# Side-chain changes in a minibinder against a Pinibacter gamma-glutamylcyclotransferase

The target was a gamma-glutamylcyclotransferase from Pinibacter, possibly a single domain of the full protein. Its site combined several helices with neighbouring loops and short stretches of strand. All structures and binding effects described here were computed, and none was measured.

Target sequence: MSTCLFVYGTLRKPFPAHSMIEEYFSFVCNAQIRGVLYDEGNFPAAVPTDAQLFIQGELYKLKNDDLFVDAFAKLDKYEETQSELFVRETTTVFADNNSIKAWIYWYGKSVENLDVIESGDVVEYYNNQKNKVK

Starting binder, 64 residues: PNFEDYPEDLRELVAELAEKYRDRPDGEERFIEDLLEIGFSVWEIRRILRYYEEKYGAFPNSLR

This is the structural model for those sequences.
Amino acid sequence: MSTCLFVYGTLRKPFPAHSMIEEYFSFVCNAQIRGVLYDEGNFPAAVPTDAQLFIQGELYKLKNDDLFVDAFAKLDKYEETQSELFVRETTTVFADNNSIKAWIYWYGKSVENLDVIESGDVVEYYNNQKNKVK
Amino acid sequence: PNFEDYPEDLRELVAELAEKYRDRPDGEERFIEDLLEIGFSVWEIRRILRYYEEKYGAFPNSLR
Repeated sequence: MSTCLFVYGTLRKPFPAHSMIEEYFSFVCNAQIRGVLYDEGNFPAAVPTDAQLFIQGELYKLKNDDLFVDAFAKLDKYEETQSELFVRETTTVFADNNSIKAWIYWYGKSVENLDVIESGDVVEYYNNQKNKVK
Repeated sequence: PNFEDYPEDLRELVAELAEKYRDRPDGEERFIEDLLEIGFSVWEIRRILRYYEEKYGAFPNSLR
């Protein structure tokens, strides 16, 4: 069972919600996964793909394996996995010349009417979009 | 993702900001500007506004 987590959205470092994982996880490296990123309006939403399309994110590792249950219970609640808003699975995470299996939260609902985040990078996208709230 | 599940210190910070701008004509706009300055993403701000709408029917200084 993997002790690593890949985050691509509001759990990444520049966002306040990142503090949610700091107690449980240590940063490993910047990394990427094969997937397509969408703007749901209330959150970024990732889905897997067989295409050569990548999502930029961060790889984390549990500070201690004993933290697994508490950490993922908290994250599962935040991501609303009981309603399948997001679904927790492992995926292949690519970093430099290596790959590793890590946990990810995939969006569990339809993306048919959502805008694609073409860069695959929520930090870049957020910087371009922050005037929309004003 | 729900704002209710954020760490307590962040929830308290946001509540203080909402109270600061309560009952001002441009209170919601000022609230949003402060959240952006702190570093909240557009996504997170939408979650916060949804939380206030669900709990109180609107931002405390609603234009209603």

The starting binder met the target mainly through its N-terminal segment, its third helix and the loop preceding that helix. Each trial was made on, and compared with, the current lead, meaning the best design up to that point.

## The N-terminal segment and outlying positions

Trial 1 combined P1->V and R50->N. Binder P1 had packed against target F43, Y78 and F86, while R50, in helix 3, grazed target N42. Predicted binding was essentially unchanged, and the starting design remained the lead. The valine lay against target F43, Y78 and E79 and made a backbone hydrogen bond to E80, and the asparagine hydrogen-bonded to target N42. These new bonds brought no evident net benefit.

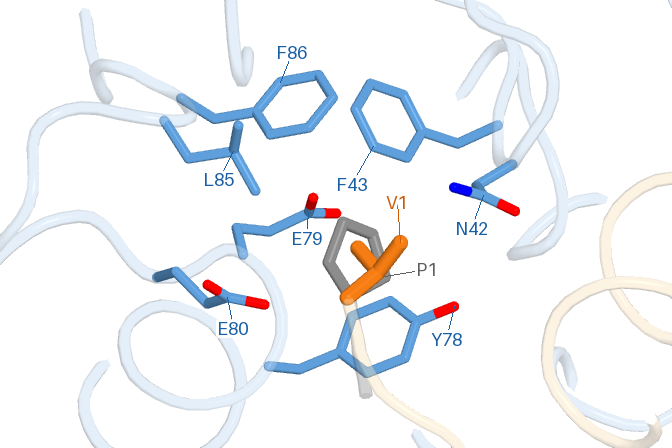
P1->V near target F43, Y78, E80 and F86, with the old side chain in gray, the new one in orange and target residues in blue. Only one of the repeated predictions is pictured each time, with dashes for its possible hydrogen bonds; the text counts only contacts that most of the models share.

Trial 2 introduced L10->N and A58->I. Binder L10, in helix 1, had rested on target P16, and A58, in a loop, had no lasting target contact. The pair was predicted to strengthen binding greatly and was carried forward. The asparagine stayed against P16 and hydrogen-bonded to the target backbone at P16 and A17. Binder P7 gained packing on target A17, and binder D9 a hydrogen bond to target S19, although binder P1, N2 and D5 lost their respective contacts with target F86, E80 and Y78. An amide can satisfy exposed backbone groups as leucine cannot, which plausibly explained the gain. I58 stayed off the target, but an indirect contribution could not be excluded.

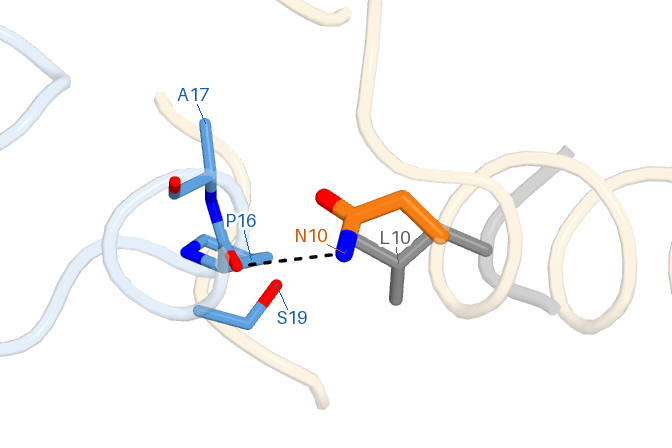
L10->N beside target P16, A17 and S19.

Trial 3 paired D5->Y with V42->D. Binder D5 had packed on target K77 and formed a salt bridge with it, while V42, in helix 3, lightly touched target Y126, Q129 and V133. The variant ranked far lower and was dropped. No reliable binding pose emerged. Losing the salt bridge and placing a charge by a partly nonpolar surface could each have contributed.

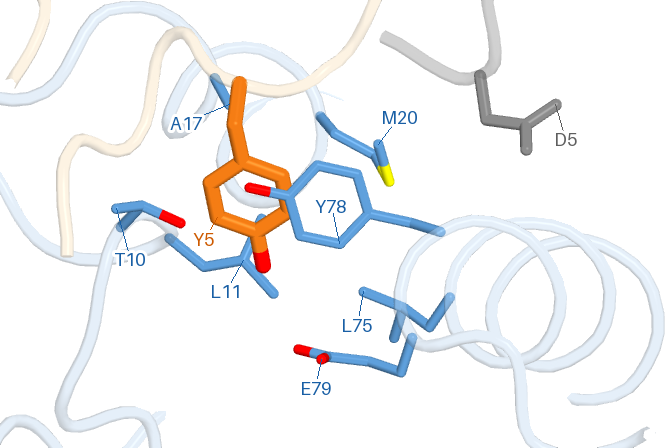
D5->Y near target A17, M20 and Y78, with the variant superimposed on the earlier design's pose.

## Helix 3 and the N-terminal loop

Trial 4 made the changes S41->H and E44->D. Binder S41, just before helix 3, had packed on target F15 and Y126, and E44, within the helix, on target T10. The predicted effect was negative, so neither was kept. The histidine retained the serine's partners, but the aspartate scarcely reached T10, which binder W43 now touched. The shorter acid may have fitted less well, or the histidine may have crowded its aromatic neighbours.

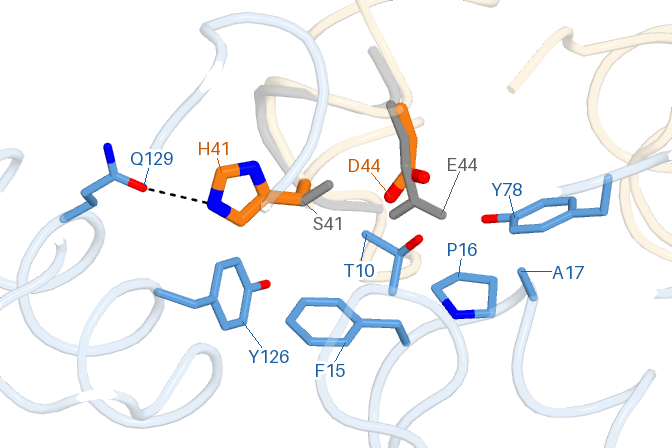
S41->H and E44->D with target T10, F15 and Y126.

Trial 5 combined D5->Y with P7->E. Binder D5 had paired with target K77, and P7 had lain against target A17 and M20. The changes were predicted to diminish binding sharply and were discarded. The complex could not be modelled with confidence. Besides the lost charge pair, replacing a rigid, nonpolar proline with a flexible acid may have unsettled the loop.

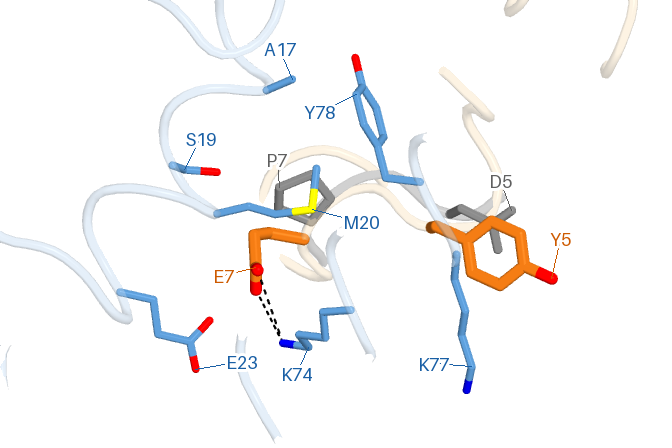
P7->E and D5->Y near target A17, M20 and K77.

Trial 6 introduced P1->I and W43->D. Binder P1 had touched target F43 and Y78. W43, in helix 3, had hydrogen-bonded to target D39 and packed among D39, G41, N42, F43, P44, I117, V122 and Y125. This design was predicted to bind much more weakly, and the lead stood. It had no dependable pose. The tryptophan's removal was the likelier cause, though not isolated: aspartate would leave a largely nonpolar pocket unfilled and bring a like charge toward target D39.

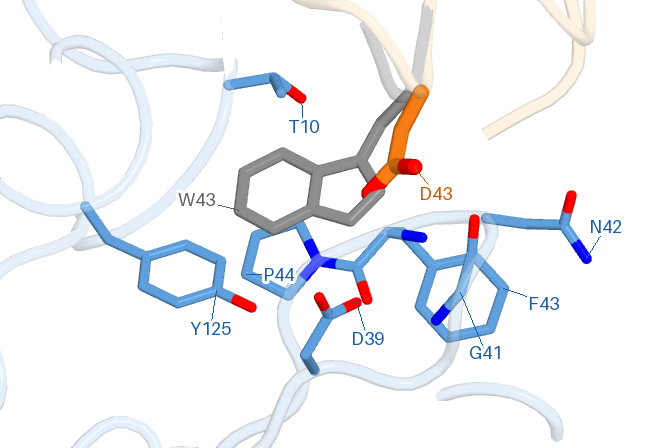
W43->D among target D39, F43, P44 and Y125, with the variant overlaid on the earlier design's pose.

## Helix 2 and the contacts around target Y78

Trial 7 made the single change E37->D in helix 2, where the binder's glutamate had no persistent target contact. The ranking barely moved, and the change was not adopted. The aspartate also stayed clear of the target, so a conservative swap here probably had little to disturb.

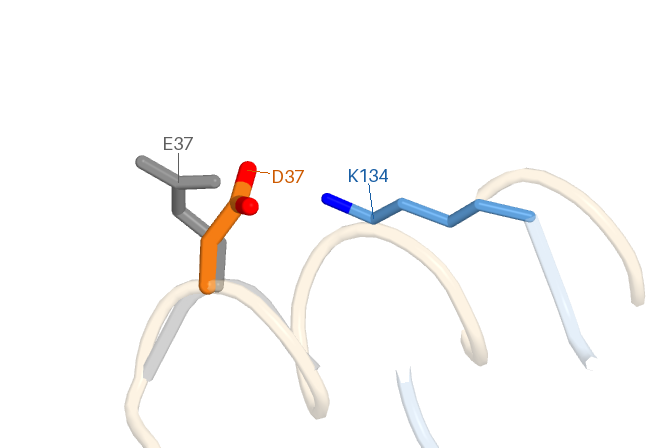
E37->D with target K134.

Trial 8 replaced two binder acids with amides, D5->Q and E44->N. The first had formed the salt bridge to target K77, and the second had packed on target T10. The predicted effect was strongly negative, and both changes were dropped. The variant could not be placed reliably. Glutamine cannot supply the charge pairing with lysine, and asparagine has less reach than glutamate, so either could have mattered.

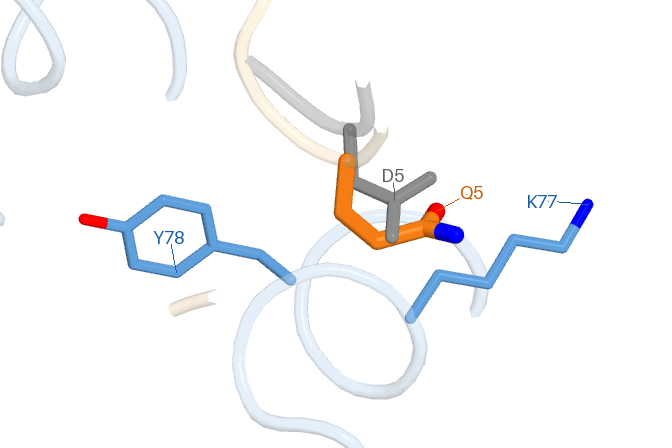
D5->Q beside target K77 and Y78.

Trial 9 changed only Y6->K. The binder's tyrosine, in the N-terminal loop, had packed against target A17 and Y78. The change was predicted to weaken binding severely and was not retained. No convincing pose remained. The aromatic ring probably provided a broad packing surface that a flexible, charged lysine could not replace.

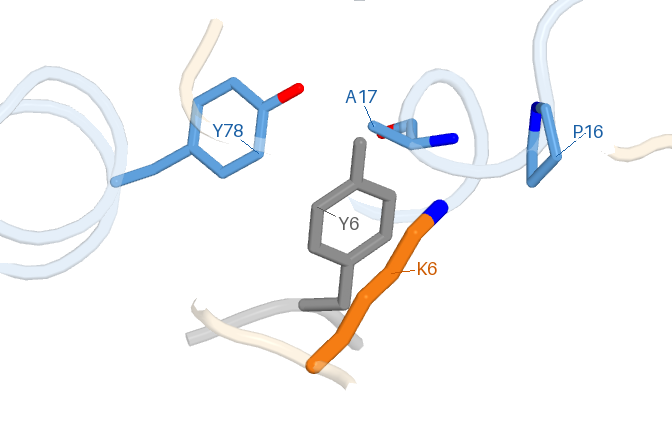
Y6->K near target P16, A17 and Y78.

## Helix 3 and the adjoining contacts

Trial 10 made the single change R47->I in helix 3. In the current lead, the binder's arginine had hydrogen-bonded to the backbone of target N42. The variant ranked higher and became the lead. The isoleucine only brushed N42, and binder P1 lost its packing on target Y78, so the contacts did not explain the gain. Possibly the cost of confining a long, charged side chain had outweighed its hydrogen bond.

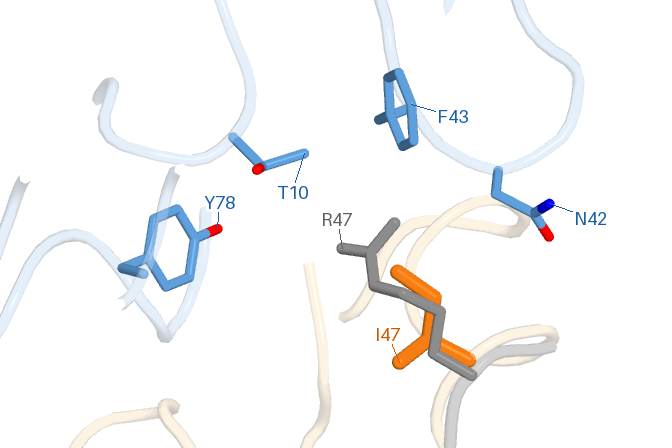
R47->I near target T10, N42, F43 and Y78.

Trial 11 combined E44->Q and R46->K in helix 3. Binder E44 had rested on target T10, and R46 had hydrogen-bonded to the backbone of target G41. The pair was predicted to diminish binding substantially and was set aside. Both replacements kept those contacts, and binder R50 gained a hydrogen bond to target N42. However, binder Y6 lost its packing on target A17, as did W43 on target G41. These modest shifts hardly accounted for so large an effect, and the lost negative charge or guanidinium group may have mattered.

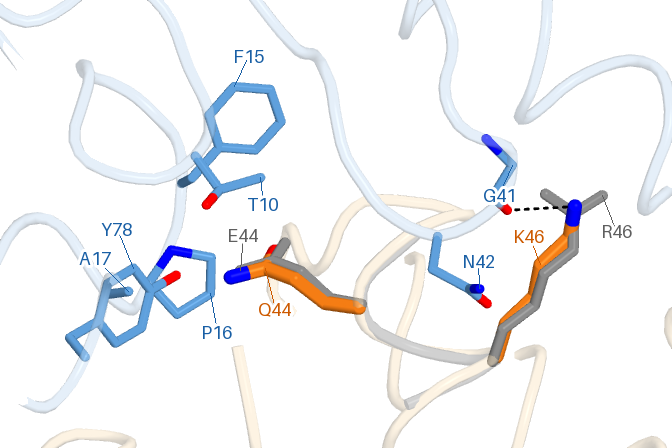
E44->Q and R46->K with target T10, G41 and N42.

Trial 12 introduced N10->D and E44->S. Binder N10 had packed on target P16 and hydrogen-bonded to the backbone at P16 and A17, while E44 had contacted target T10. The design ranked much lower, leaving the lead in place. Its pose was too uncertain to interpret. Aspartate normally cannot donate a hydrogen bond as asparagine does, and serine offers little packing surface, so both changes were plausible causes.

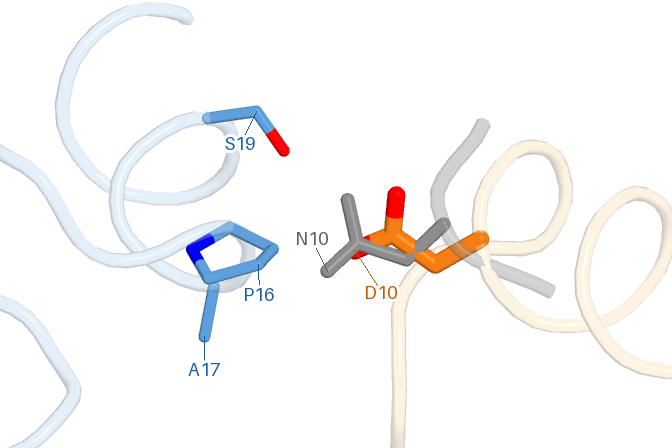
N10->D beside target P16, A17 and S19.

Trial 13 paired D5->Y with W43->F. Binder D5 had held the salt bridge to target K77, and W43 had filled the pocket beside target D39. The variant was predicted to bind more weakly and was not kept. The tyrosine packed on target K77 and E80 without a salt bridge. The phenylalanine still touched target D39, G41, N42, F43 and Y125, but lost P44, I117, V122 and the hydrogen bond to D39. A smaller ring lacking the indole NH apparently filled the pocket only in part. Because a pose survived here, D5->Y alone may not have explained the uncertain poses of trials 3 and 5.

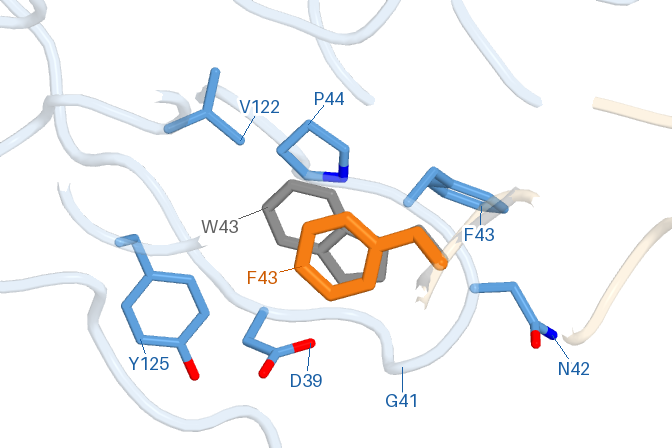
W43->F among target D39, F43, P44, V122 and Y125.

## The loops facing the edges of the site

Trial 14 made the changes N2->K and G39->N, both in binder loops. N2 had grazed target E80, and G39 had made faint contact with target F15, P16 and Y126. Together they were predicted to boost binding, and both were carried forward. The lysine packed on E80 and the asparagine on target P14. Binder P1 regained target Y78, L36 made a backbone hydrogen bond to target K130, and R50 hydrogen-bonded to target N42. Fuller contact at the edges probably helped, perhaps with attraction between lysine and glutamate, though no salt bridge appeared and neither change was tested alone.

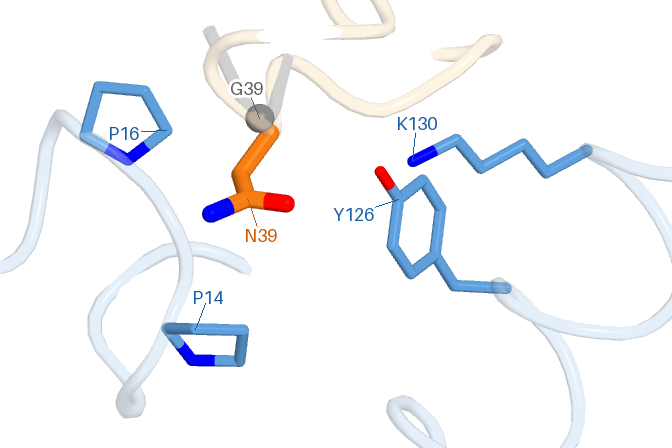
G39->N near target P14, P16, Y126 and K130.

Trial 15 combined D5->A and F40->L. Binder D5 had paired with target K77, and F40, in the loop before helix 3, had packed on target P16. Predicted binding weakened markedly, and the lead was unchanged. No trustworthy pose was obtained. The variant gave up both a salt bridge and an aromatic ring against proline, and their effects could not be separated.

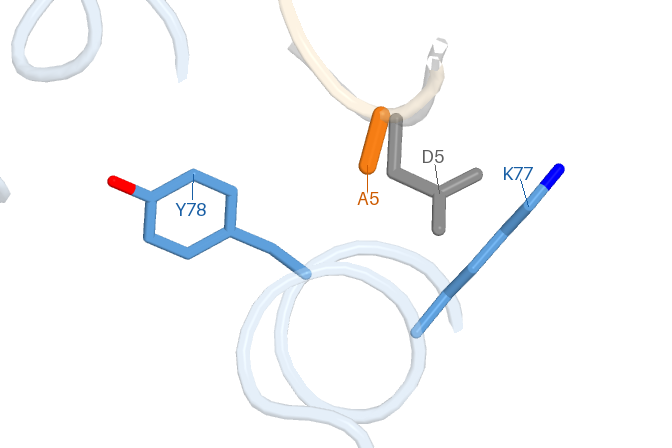
D5->A beside target K77 and Y78.

Trial 16 introduced Y6->N and E44->I. Binder Y6 had packed on target Y78, and E44 on target T10. This design ranked far lower and was discarded. The binder adopted a different pose, with the asparagine making no stable target contact and the isoleucine lying against target Y125, Y126 and Q129. Loss of the ring, as in trial 9, may have loosened the original arrangement, while the isoleucine may have favored another nonpolar patch.

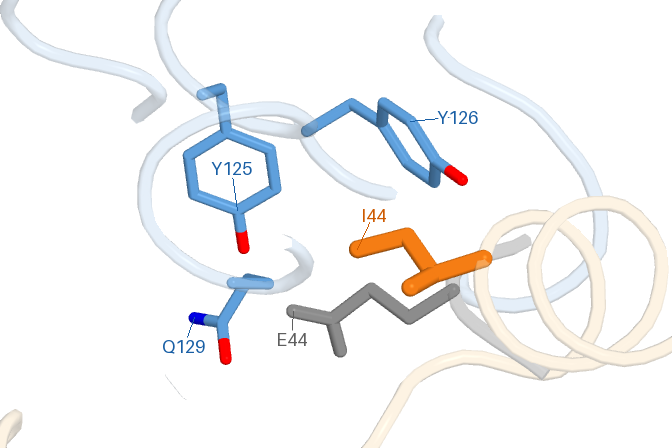
E44->I near target Y125, Y126 and Q129, with the old binder superimposed on the new pose.

## The interface as a whole

The best design came from trial 14 and carried N2->K, L10->N, G39->N, R47->I and A58->I. It ranked far higher than the starting binder, and its interface was predicted with confidence.

Final binder: PKFEDYPEDNRELVAELAEKYRDRPDGEERFIEDLLEINFSVWEIRIILRYYEEKYGIFPNSLR

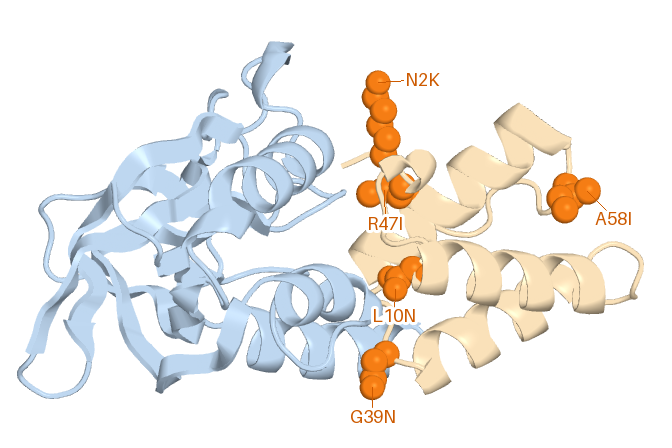
The whole final complex, with the target in pale blue, the binder in pale orange and side chains that differ from the start as orange spheres.

The predictions favored tryptophan at binder position 43, filling the pocket lined by target F43, P44, I117, V122 and Y125 and hydrogen-bonding to D39. They also favored tyrosine at binder position 6 against target Y78, and asparagine at 10 against the target backbone at P16 and A17. Isoleucine was preferred to arginine at binder position 47, and lysine at 2 with asparagine at 39 was favored as a pair, facing target E80 and P14.

Every design that replaced binder D5, the partner of target K77, or binder E44, beside target T10, ranked lower, although each carried a second change. With the same caveat and fewer trials, the predictions supported keeping binder P7, F40, S41, V42 and R46. They argued against shrinking the aromatic side chains, removing the acids at binder positions 5 and 44, or introducing acids at 7, 10, 42 and 43.